# Editing a minibinder against a NifU family protein

A glutamate juts from one of the target's helices, with hydrophobic side chains on one flank and further acidic residues on the other. It lies at the center of a binding site on the SUF system NifU family Fe-S cluster assembly protein from an Erysipelotrichia bacterium. An 88-residue minibinder meets this site with two helices. All structures and outcomes here are predictions from a model, untested by experiment.

Target sequence: MHTIKDNPILKREIMMDHYESPRNFQLSNDSFYRQIHVYSQSCQDDIHLQILINKDIIEDVRFEGKACVIATAATSIMTELIKGCSIKQANEIIENYFAMINQKEYDENLLKEAVALETIGKQANRISCATLSWNGLKELLNENEKKQSESNKN

Starting binder: SRRLFEEVYRHIFQRLIERYYEKYKSGELTREEAIREFIRAVADKSRFILARLKKRFGFSDEEVEYHRKLIKRLAKEFLGRFLEKLAA

Predicted structure:
Amino acid sequence: MHTIKDNPILKREIMMDHYESPRNFQLSNDSFYRQIHVYSQSCQDDIHLQILINKDIIEDVRFEGKACVIATAATSIMTELIKGCSIKQANEIIENYFAMINQKEYDENLLKEAVALETIGKQANRISCATLSWNGLKELLNENEKKQSESNKN
Amino acid sequence: SRRLFEEVYRHIFQRLIERYYEKYKSGELTREEAIREFIRAVADKSRFILARLKKRFGFSDEEVEYHRKLIKRLAKEFLGRFLEKLAA
Repeated sequence: MHTIKDNPILKREIMMDHYESPRNFQLSNDSFYRQIHVYSQSCQDDIHLQILINKDIIEDVRFEGKACVIATAATSIMTELIKGCSIKQANEIIENYFAMINQKEYDENLLKEAVALETIGKQANRISCATLSWNGLKELLNENEKKQSESNKN
Repeated sequence: SRRLFEEVYRHIFQRLIERYYEKYKSGELTREEAIREFIRAVADKSRFILARLKKRFGFSDEEVEYHRKLIKRLAKEFLGRFLEKLAA
């Protein structure tokens, strides 16, 4: 929604909602989930992130852990954005998120509620919290791509 | 301002439409269950918002009443949008 960028009350409401009621906040015991552990010593954040990929579609995204408001909200929002996306769509969303955090042009319609985190990019000491799980997602998707490339070479 | 808060209420109710539509589309809820649960969620969110206006934002009783009327109008509007979405 275009209104998030220009509404500081809405940005705060979105972040607190995702902190107090985080989405997809339960790990699966299903071994088909790919998992990564990400942590930040600067924020003391400790998050486990899972994805389930089937035929190029991210069917499910989950997380658990203990983290600050920014890291928890950023992760919760990320799980909703990415769930149901193709890997190509997910990579486009990731690119736009990092563009936003780095104070560059981005597509507000792709990022939706993640726009609430826009101003965190101006706070150097909080950027690691806002990008922690997004970097984990990048790594999980990169690992999946490498496996597919190696398989196709045969 | 009152406009910024209206945008918050519209966002909250739109997110509730999306949540209960997805539960209906996935088969988790029937059409009737999705309508009932949506109405309940809107009522719960409305009460929570109004209680917070007095405590967190220092609104007078007059400002709270303005926002109560606005939230009530928006709840009806968004219920209509939800019903229309379910019918499509």

Each trial edits the parent sequence, meaning the best binder so far, and is compared with it. Residues belong to the binder unless marked as the target's.

## The hydrophobic patch and the acidic edge

What does p.Phe5Met + p.Phe48Leu do? Phe5, on the first helix, rests against target Ile9, while Phe48, on the second, has no lasting contact. The variant is a better predicted binder and becomes the parent sequence.

Met5 still lies against target Ile9, and Leu48 grazes target Glu20. Ile12 shifts from target Glu13, the central glutamate, to target Asp17. Ile49 now meets target Glu13, and Lys45 hydrogen-bonds to target Ser21. Shedding the rigid rings may let the helices settle more snugly, though neither edit can be credited alone.

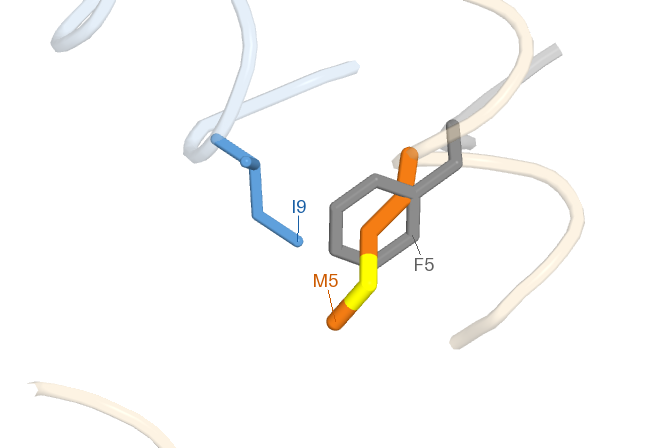
Position 5 in p.Phe5Met beside target Ile9, with the old side chain gray, the new one orange and the target's residues blue. Only one of the repeated predictions is pictured each time, with dashes for its possible hydrogen bonds; the text counts only contacts that most of the models share.

## The second helix and the charged surface

How does p.Leu48Arg + p.Arg56Ser fare? Leu48 only brushes target Glu20, and Arg56 sits near target Arg12, a like charge. Predicted affinity is far lower.

Arg48 forms a salt bridge with target Glu20, Ser56 scarcely reaches target Arg12, and Ile49 loses target Glu13. A new salt bridge and one less repulsion look favorable, so the charges do not explain the result, and either edit could be responsible.

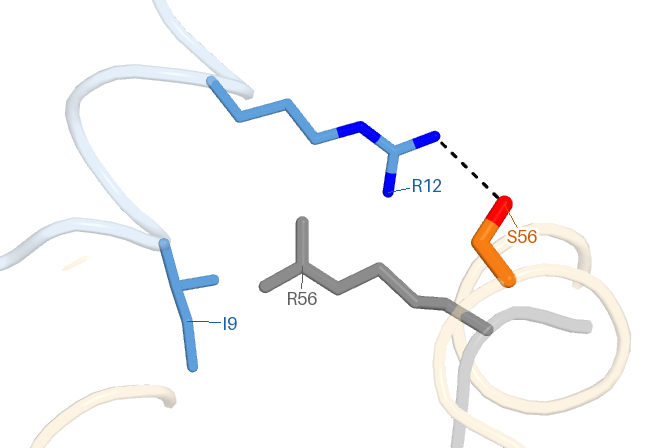
The p.Arg56Ser edit with target Ile9 and Arg12.

What about p.Arg56Gln alone, which also removes the positive charge beside target Arg12? It comes out behind in the prediction.

Gln56 holds no steady contact. Ile12, Lys45 and Ile49 also lose their respective contacts with target Asp17, Ser21 and Glu13. Arginine here may help seat the binder in a way that outweighs the repulsion.

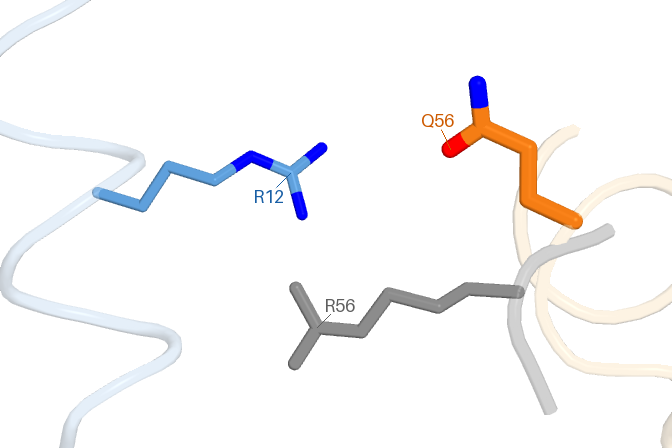
The p.Arg56Gln edit near target Arg12, with the old binder superimposed on the new pose.

What follows from p.Glu7Thr + p.Arg52Glu? Glu7, on the first helix, hydrogen-bonds to target Asn7 in a loop. Arg52 forms salt bridges with target Glu13 and Glu20 and leans on target Met16. The prediction is a large loss.

Thr7 touches target Thr3 but lacks the hydrogen bond, and Glu52 finds no partner. Lys45 trades target Asp17 for Glu13, Ile12 makes the same switch, and Leu4 leaves target Ile9. Placing a negative charge against an acidic surface is a likely cause, although the edits are not separated.

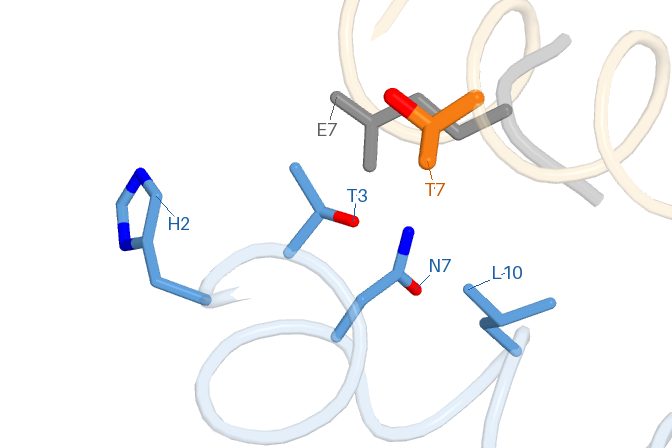
The p.Glu7Thr edit among target His2, Thr3, Asn7 and Leu10.

## The first helix and its neighbors

Does p.Arg3Ile matter? Arg3, near the binder's N-terminus, has no stable contact with the target. Predicted affinity is about the same, and the edit is not kept. Ile3 merely skims target His2, probably too lightly to count.

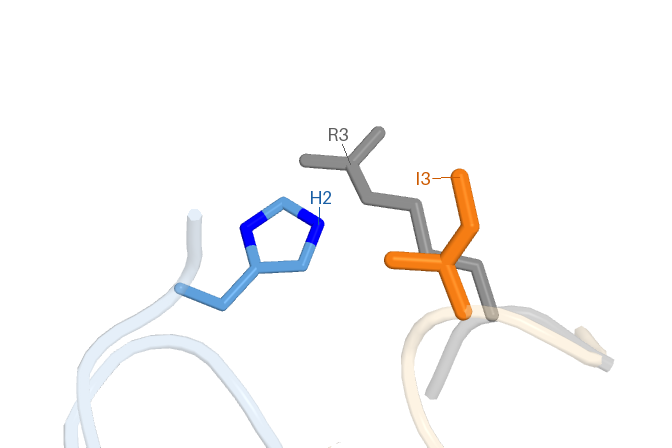
The p.Arg3Ile edit next to target His2.

What happens with p.His11Val? His11 nestles against target Leu10, Ile14 and Glu113, and hydrogen-bonds to that glutamate. The variant is a much poorer predicted binder.

The model cannot place it confidently, so its contacts are uncertain. Histidine offers a flat ring to the hydrophobic residues and a polar nitrogen to the acid. Valine is shorter and cannot form that bond, which plausibly accounts for the loss.

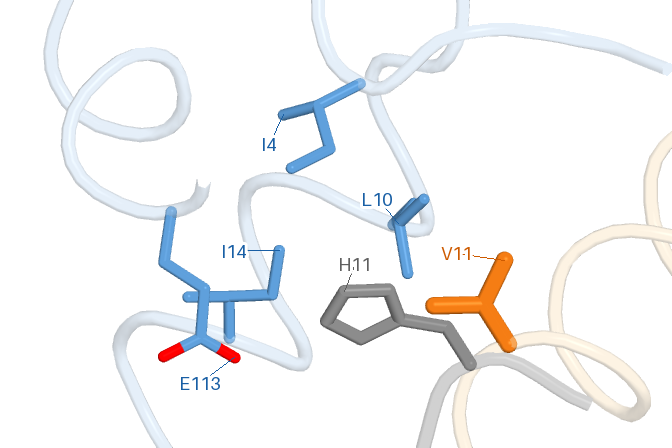
The p.His11Val edit with target Ile4, Leu10, Ile14 and Glu113.

Across on the second helix, where does p.Lys45Met + p.Arg56Ser lead? Lys45 has a salt bridge to target Asp17 and a hydrogen bond to target Ser21, while Arg56 neighbors target Arg12. The pair is predicted to diminish binding sharply.

Neither new side chain stays in touch with the target. Val8 and Ile49 come away from target Glu13, and Ile12 from target Asp17. Methionine has roughly lysine's length without its charged tip, which probably hurts, but the serine may contribute too.

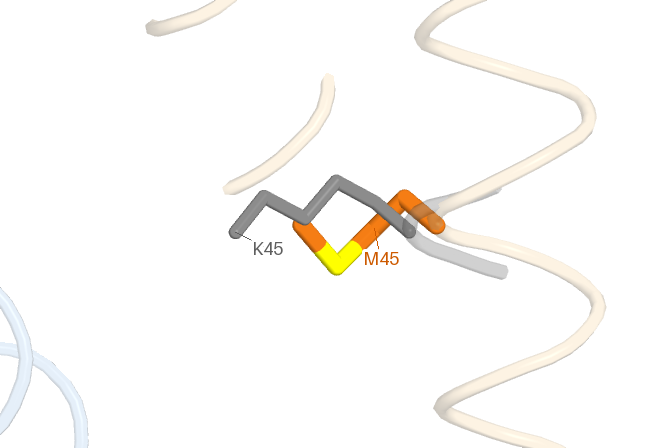
The p.Lys45Met edit with the old binder superimposed on the new pose and no target residue near enough to draw.

What is the effect of p.Val8Asn, back on the first helix? Val8 fits among target Ile9, Leu10 and Glu13. This variant comes out far behind in the prediction.

No reliable bound arrangement emerges. Asparagine is close to valine in size but polar, and burying its amide against isoleucine and leucine would probably cost hydrogen bonds to water with little in return.

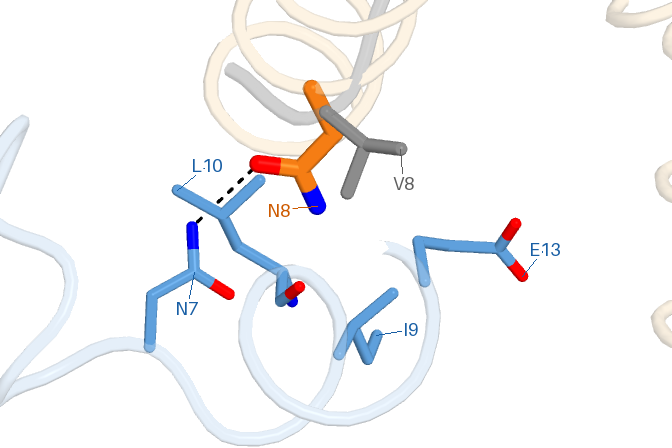
The p.Val8Asn edit surrounded by target Asn7, Ile9, Leu10 and Glu13.

How about p.His11Leu + p.Lys45Asn, with an edit on each helix? His11 spans target Leu10, Ile14 and Glu113, and Lys45 engages target Asp17 and Ser21. Predicted affinity drops steeply.

Again the binder's placement is uncertain. Leucine, like valine, cannot hydrogen-bond to target Glu113, and asparagine, like methionine, cannot form a salt bridge with target Asp17. Either shortcoming, or both, could explain the drop.

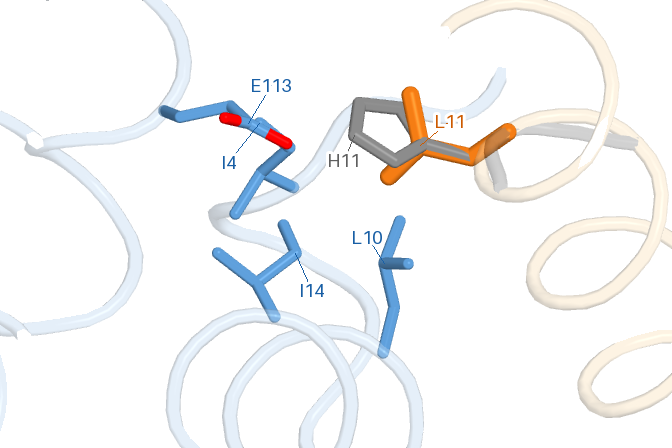
The p.His11Leu edit with target Ile4, Leu10, Ile14 and Glu113, the variant overlaid on the earlier design's pose.

## Around the target's Glu13 and Arg12

What does p.Ile49Val change? Ile49, on the second helix, presses against target Glu13. The prediction is essentially level, so the parent sequence stands.

Val49 just reaches that glutamate, Ile12 loses target Asp17, and Arg15 is no longer close to the like charge of target Arg23. These shifts may be minor or may offset one another.

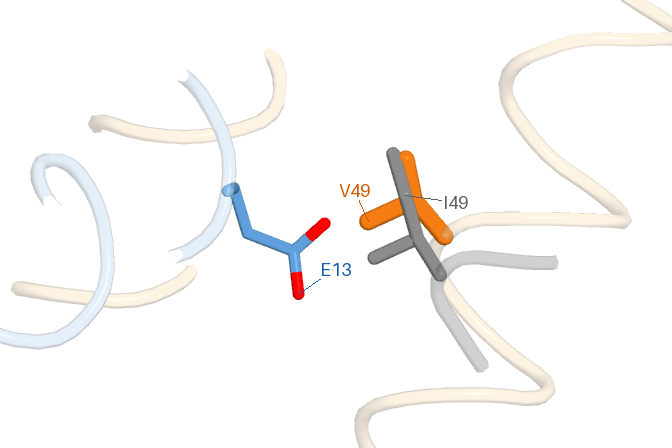
The p.Ile49Val edit beside target Glu13.

What comes of p.Arg3Lys + p.Arg56Gln? Arg3 has no regular partner, and Arg56 lies by target Arg12. The result is a poorer predicted binder.

Neither replacement makes a lasting contact, and the same contacts of Ile12, Lys45 and Ile49 disappear as with p.Arg56Gln alone. That match suggests the glutamine is responsible.

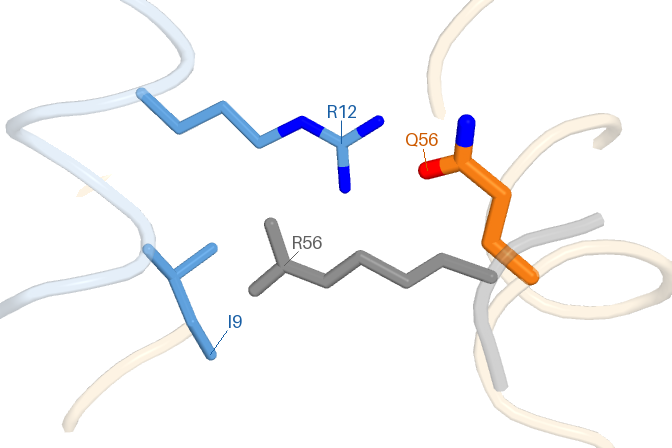
The p.Arg56Gln edit with target Ile9 and Arg12.

And p.Leu53Glu? Leu53, on the second helix, makes only glancing contact with target Ile9 and Glu13. The edit is predicted to boost binding, and it joins the parent sequence.

Glu53 packs against both residues and forms a salt bridge with target Arg12. Its carbon stem can lie along the surface while its charged end meets the arginine, apparently outweighing the nearby negative charge of target Glu13.

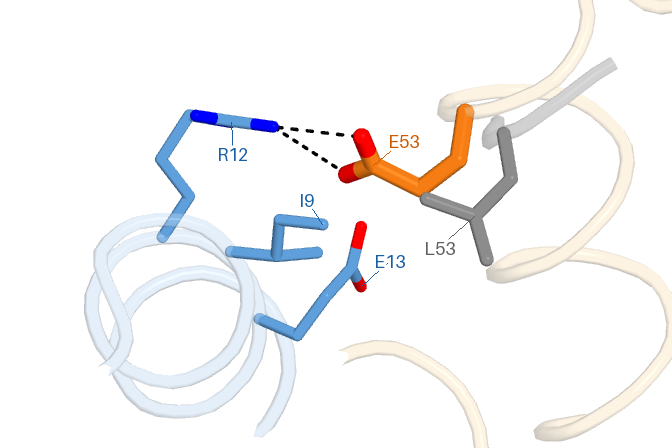
The p.Leu53Glu edit with target Ile9, Arg12 and Glu13.

What results from p.Arg19Tyr + p.Ile49Tyr? Arg19, on the first helix, is near the like charge of target Arg23, and Ile49 rests on target Glu13. The variant falls well behind in the prediction.

Tyr19 has no steady contact, while Tyr49 still meets target Glu13. Ile12 loses target Asp17, and Lys45 loses a salt bridge it has with target Glu20 in the parent sequence. A bulky ring at position 49 may push the helices out of place, but this trial cannot assign the loss to one edit.

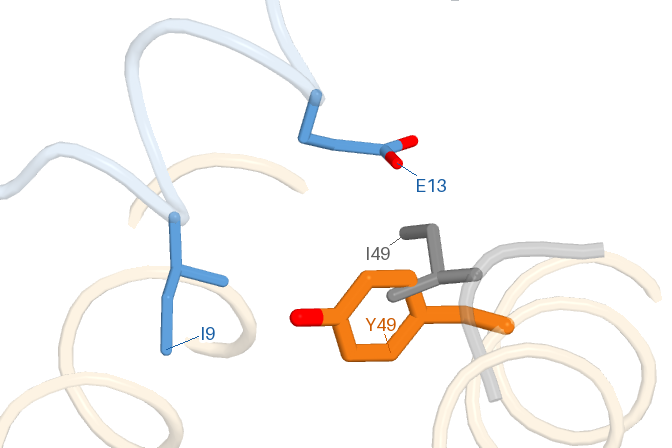
The p.Ile49Tyr edit near target Ile9 and Glu13.

What does p.Arg52Gly do by itself? Arg52 links target Glu13 and Glu20 through salt bridges and lies across target Met16. Predicted affinity is lower.

Gly52 makes none of these contacts, and glycine may also loosen the helix. Together with the earlier variant carrying Glu52, this suggests that the acidic surface favors a long, positive side chain here.

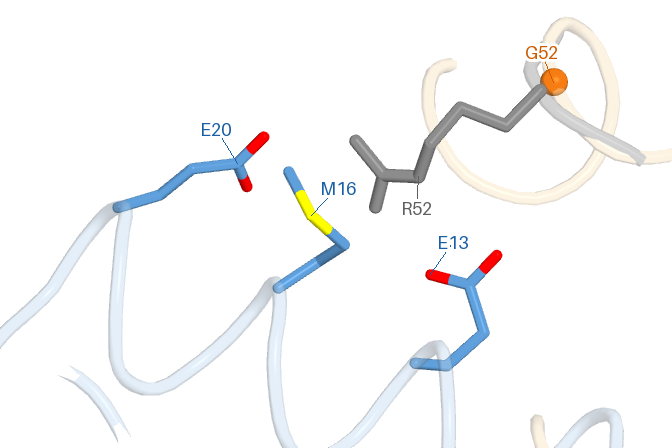
The p.Arg52Gly edit facing target Glu13, Met16 and Glu20.

## The rim of the interface

How does p.Glu7Gln compare? Glu7 touches target Thr3 and hydrogen-bonds to target Asn7. There is no clear predicted gain or loss, and the edit is not carried forward. Gln7 gives up the threonine contact but keeps the hydrogen bond, so the negative charge seems dispensable.

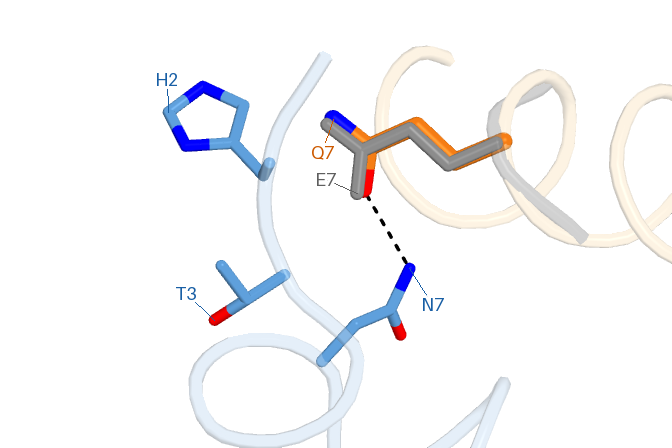
The p.Glu7Gln edit with target His2, Thr3 and Asn7.

Does p.Leu48Ala make a difference? Leu48 lightly touches target Glu20. Predicted binding hardly moves, and the parent sequence is retained. Ala48 has no steady contact, while Glu7 picks up one with target His2. The leucine probably contributes little directly.

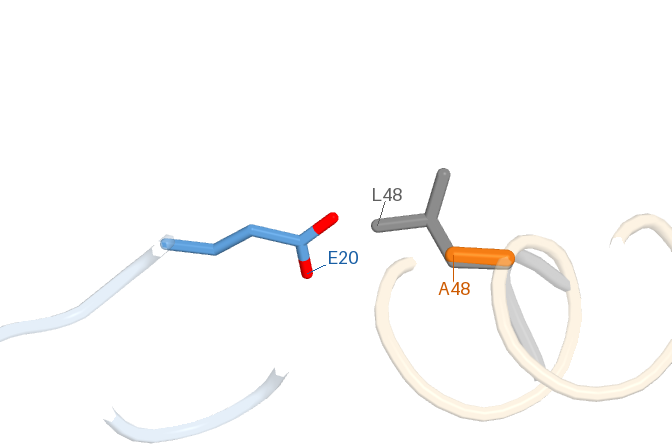
The p.Leu48Ala edit beside target Glu20.

## What the target wants

The best design carries p.Phe5Met + p.Phe48Leu + p.Leu53Glu. It is a far better predicted binder than the starting one, and its interface is modelled with confidence.

Final binder: SRRLMEEVYRHIFQRLIERYYEKYKSGELTREEAIREFIRAVADKSRLILAREKKRFGFSDEEVEYHRKLIKRLAKEFLGRFLEKLAA

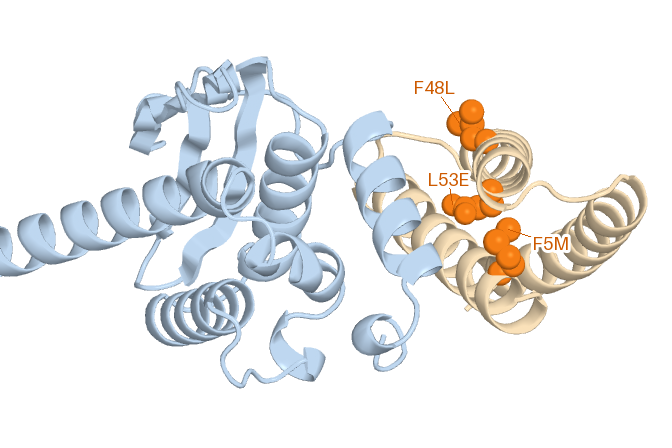
The whole final complex, with the target pale blue, the binder pale orange and the side chains that differ from the start as orange spheres.

On the first helix, the predictions favor compact, hydrophobic Val8 against target Ile9 and Leu10, and His11 to combine packing with a hydrogen bond to target Glu113. Leu4 and Met5 help cover target Ile9. Arg15 forms salt bridges with target Glu80 and Glu113, though no trial tests it.

On the second helix, they favor long, positive side chains toward the target's acidic stretch of Glu13, Asp17 and Glu20. Arg52 has the most direct support, while Lys45 is only changed alongside other edits. Target Arg12 is best met by Glu53, with Arg56 left in place despite its like charge.

The predictions tolerate isoleucine at position 3, glutamine at 7, alanine at 48 and valine at 49. They argue against a polar residue at 8, a purely hydrophobic one at 11, the loss of arginine at 52 or 56 and, less certainly, a bulky ring at 49. An added salt bridge or a relieved repulsion is no guarantee of a predicted gain, especially when contacts elsewhere slip.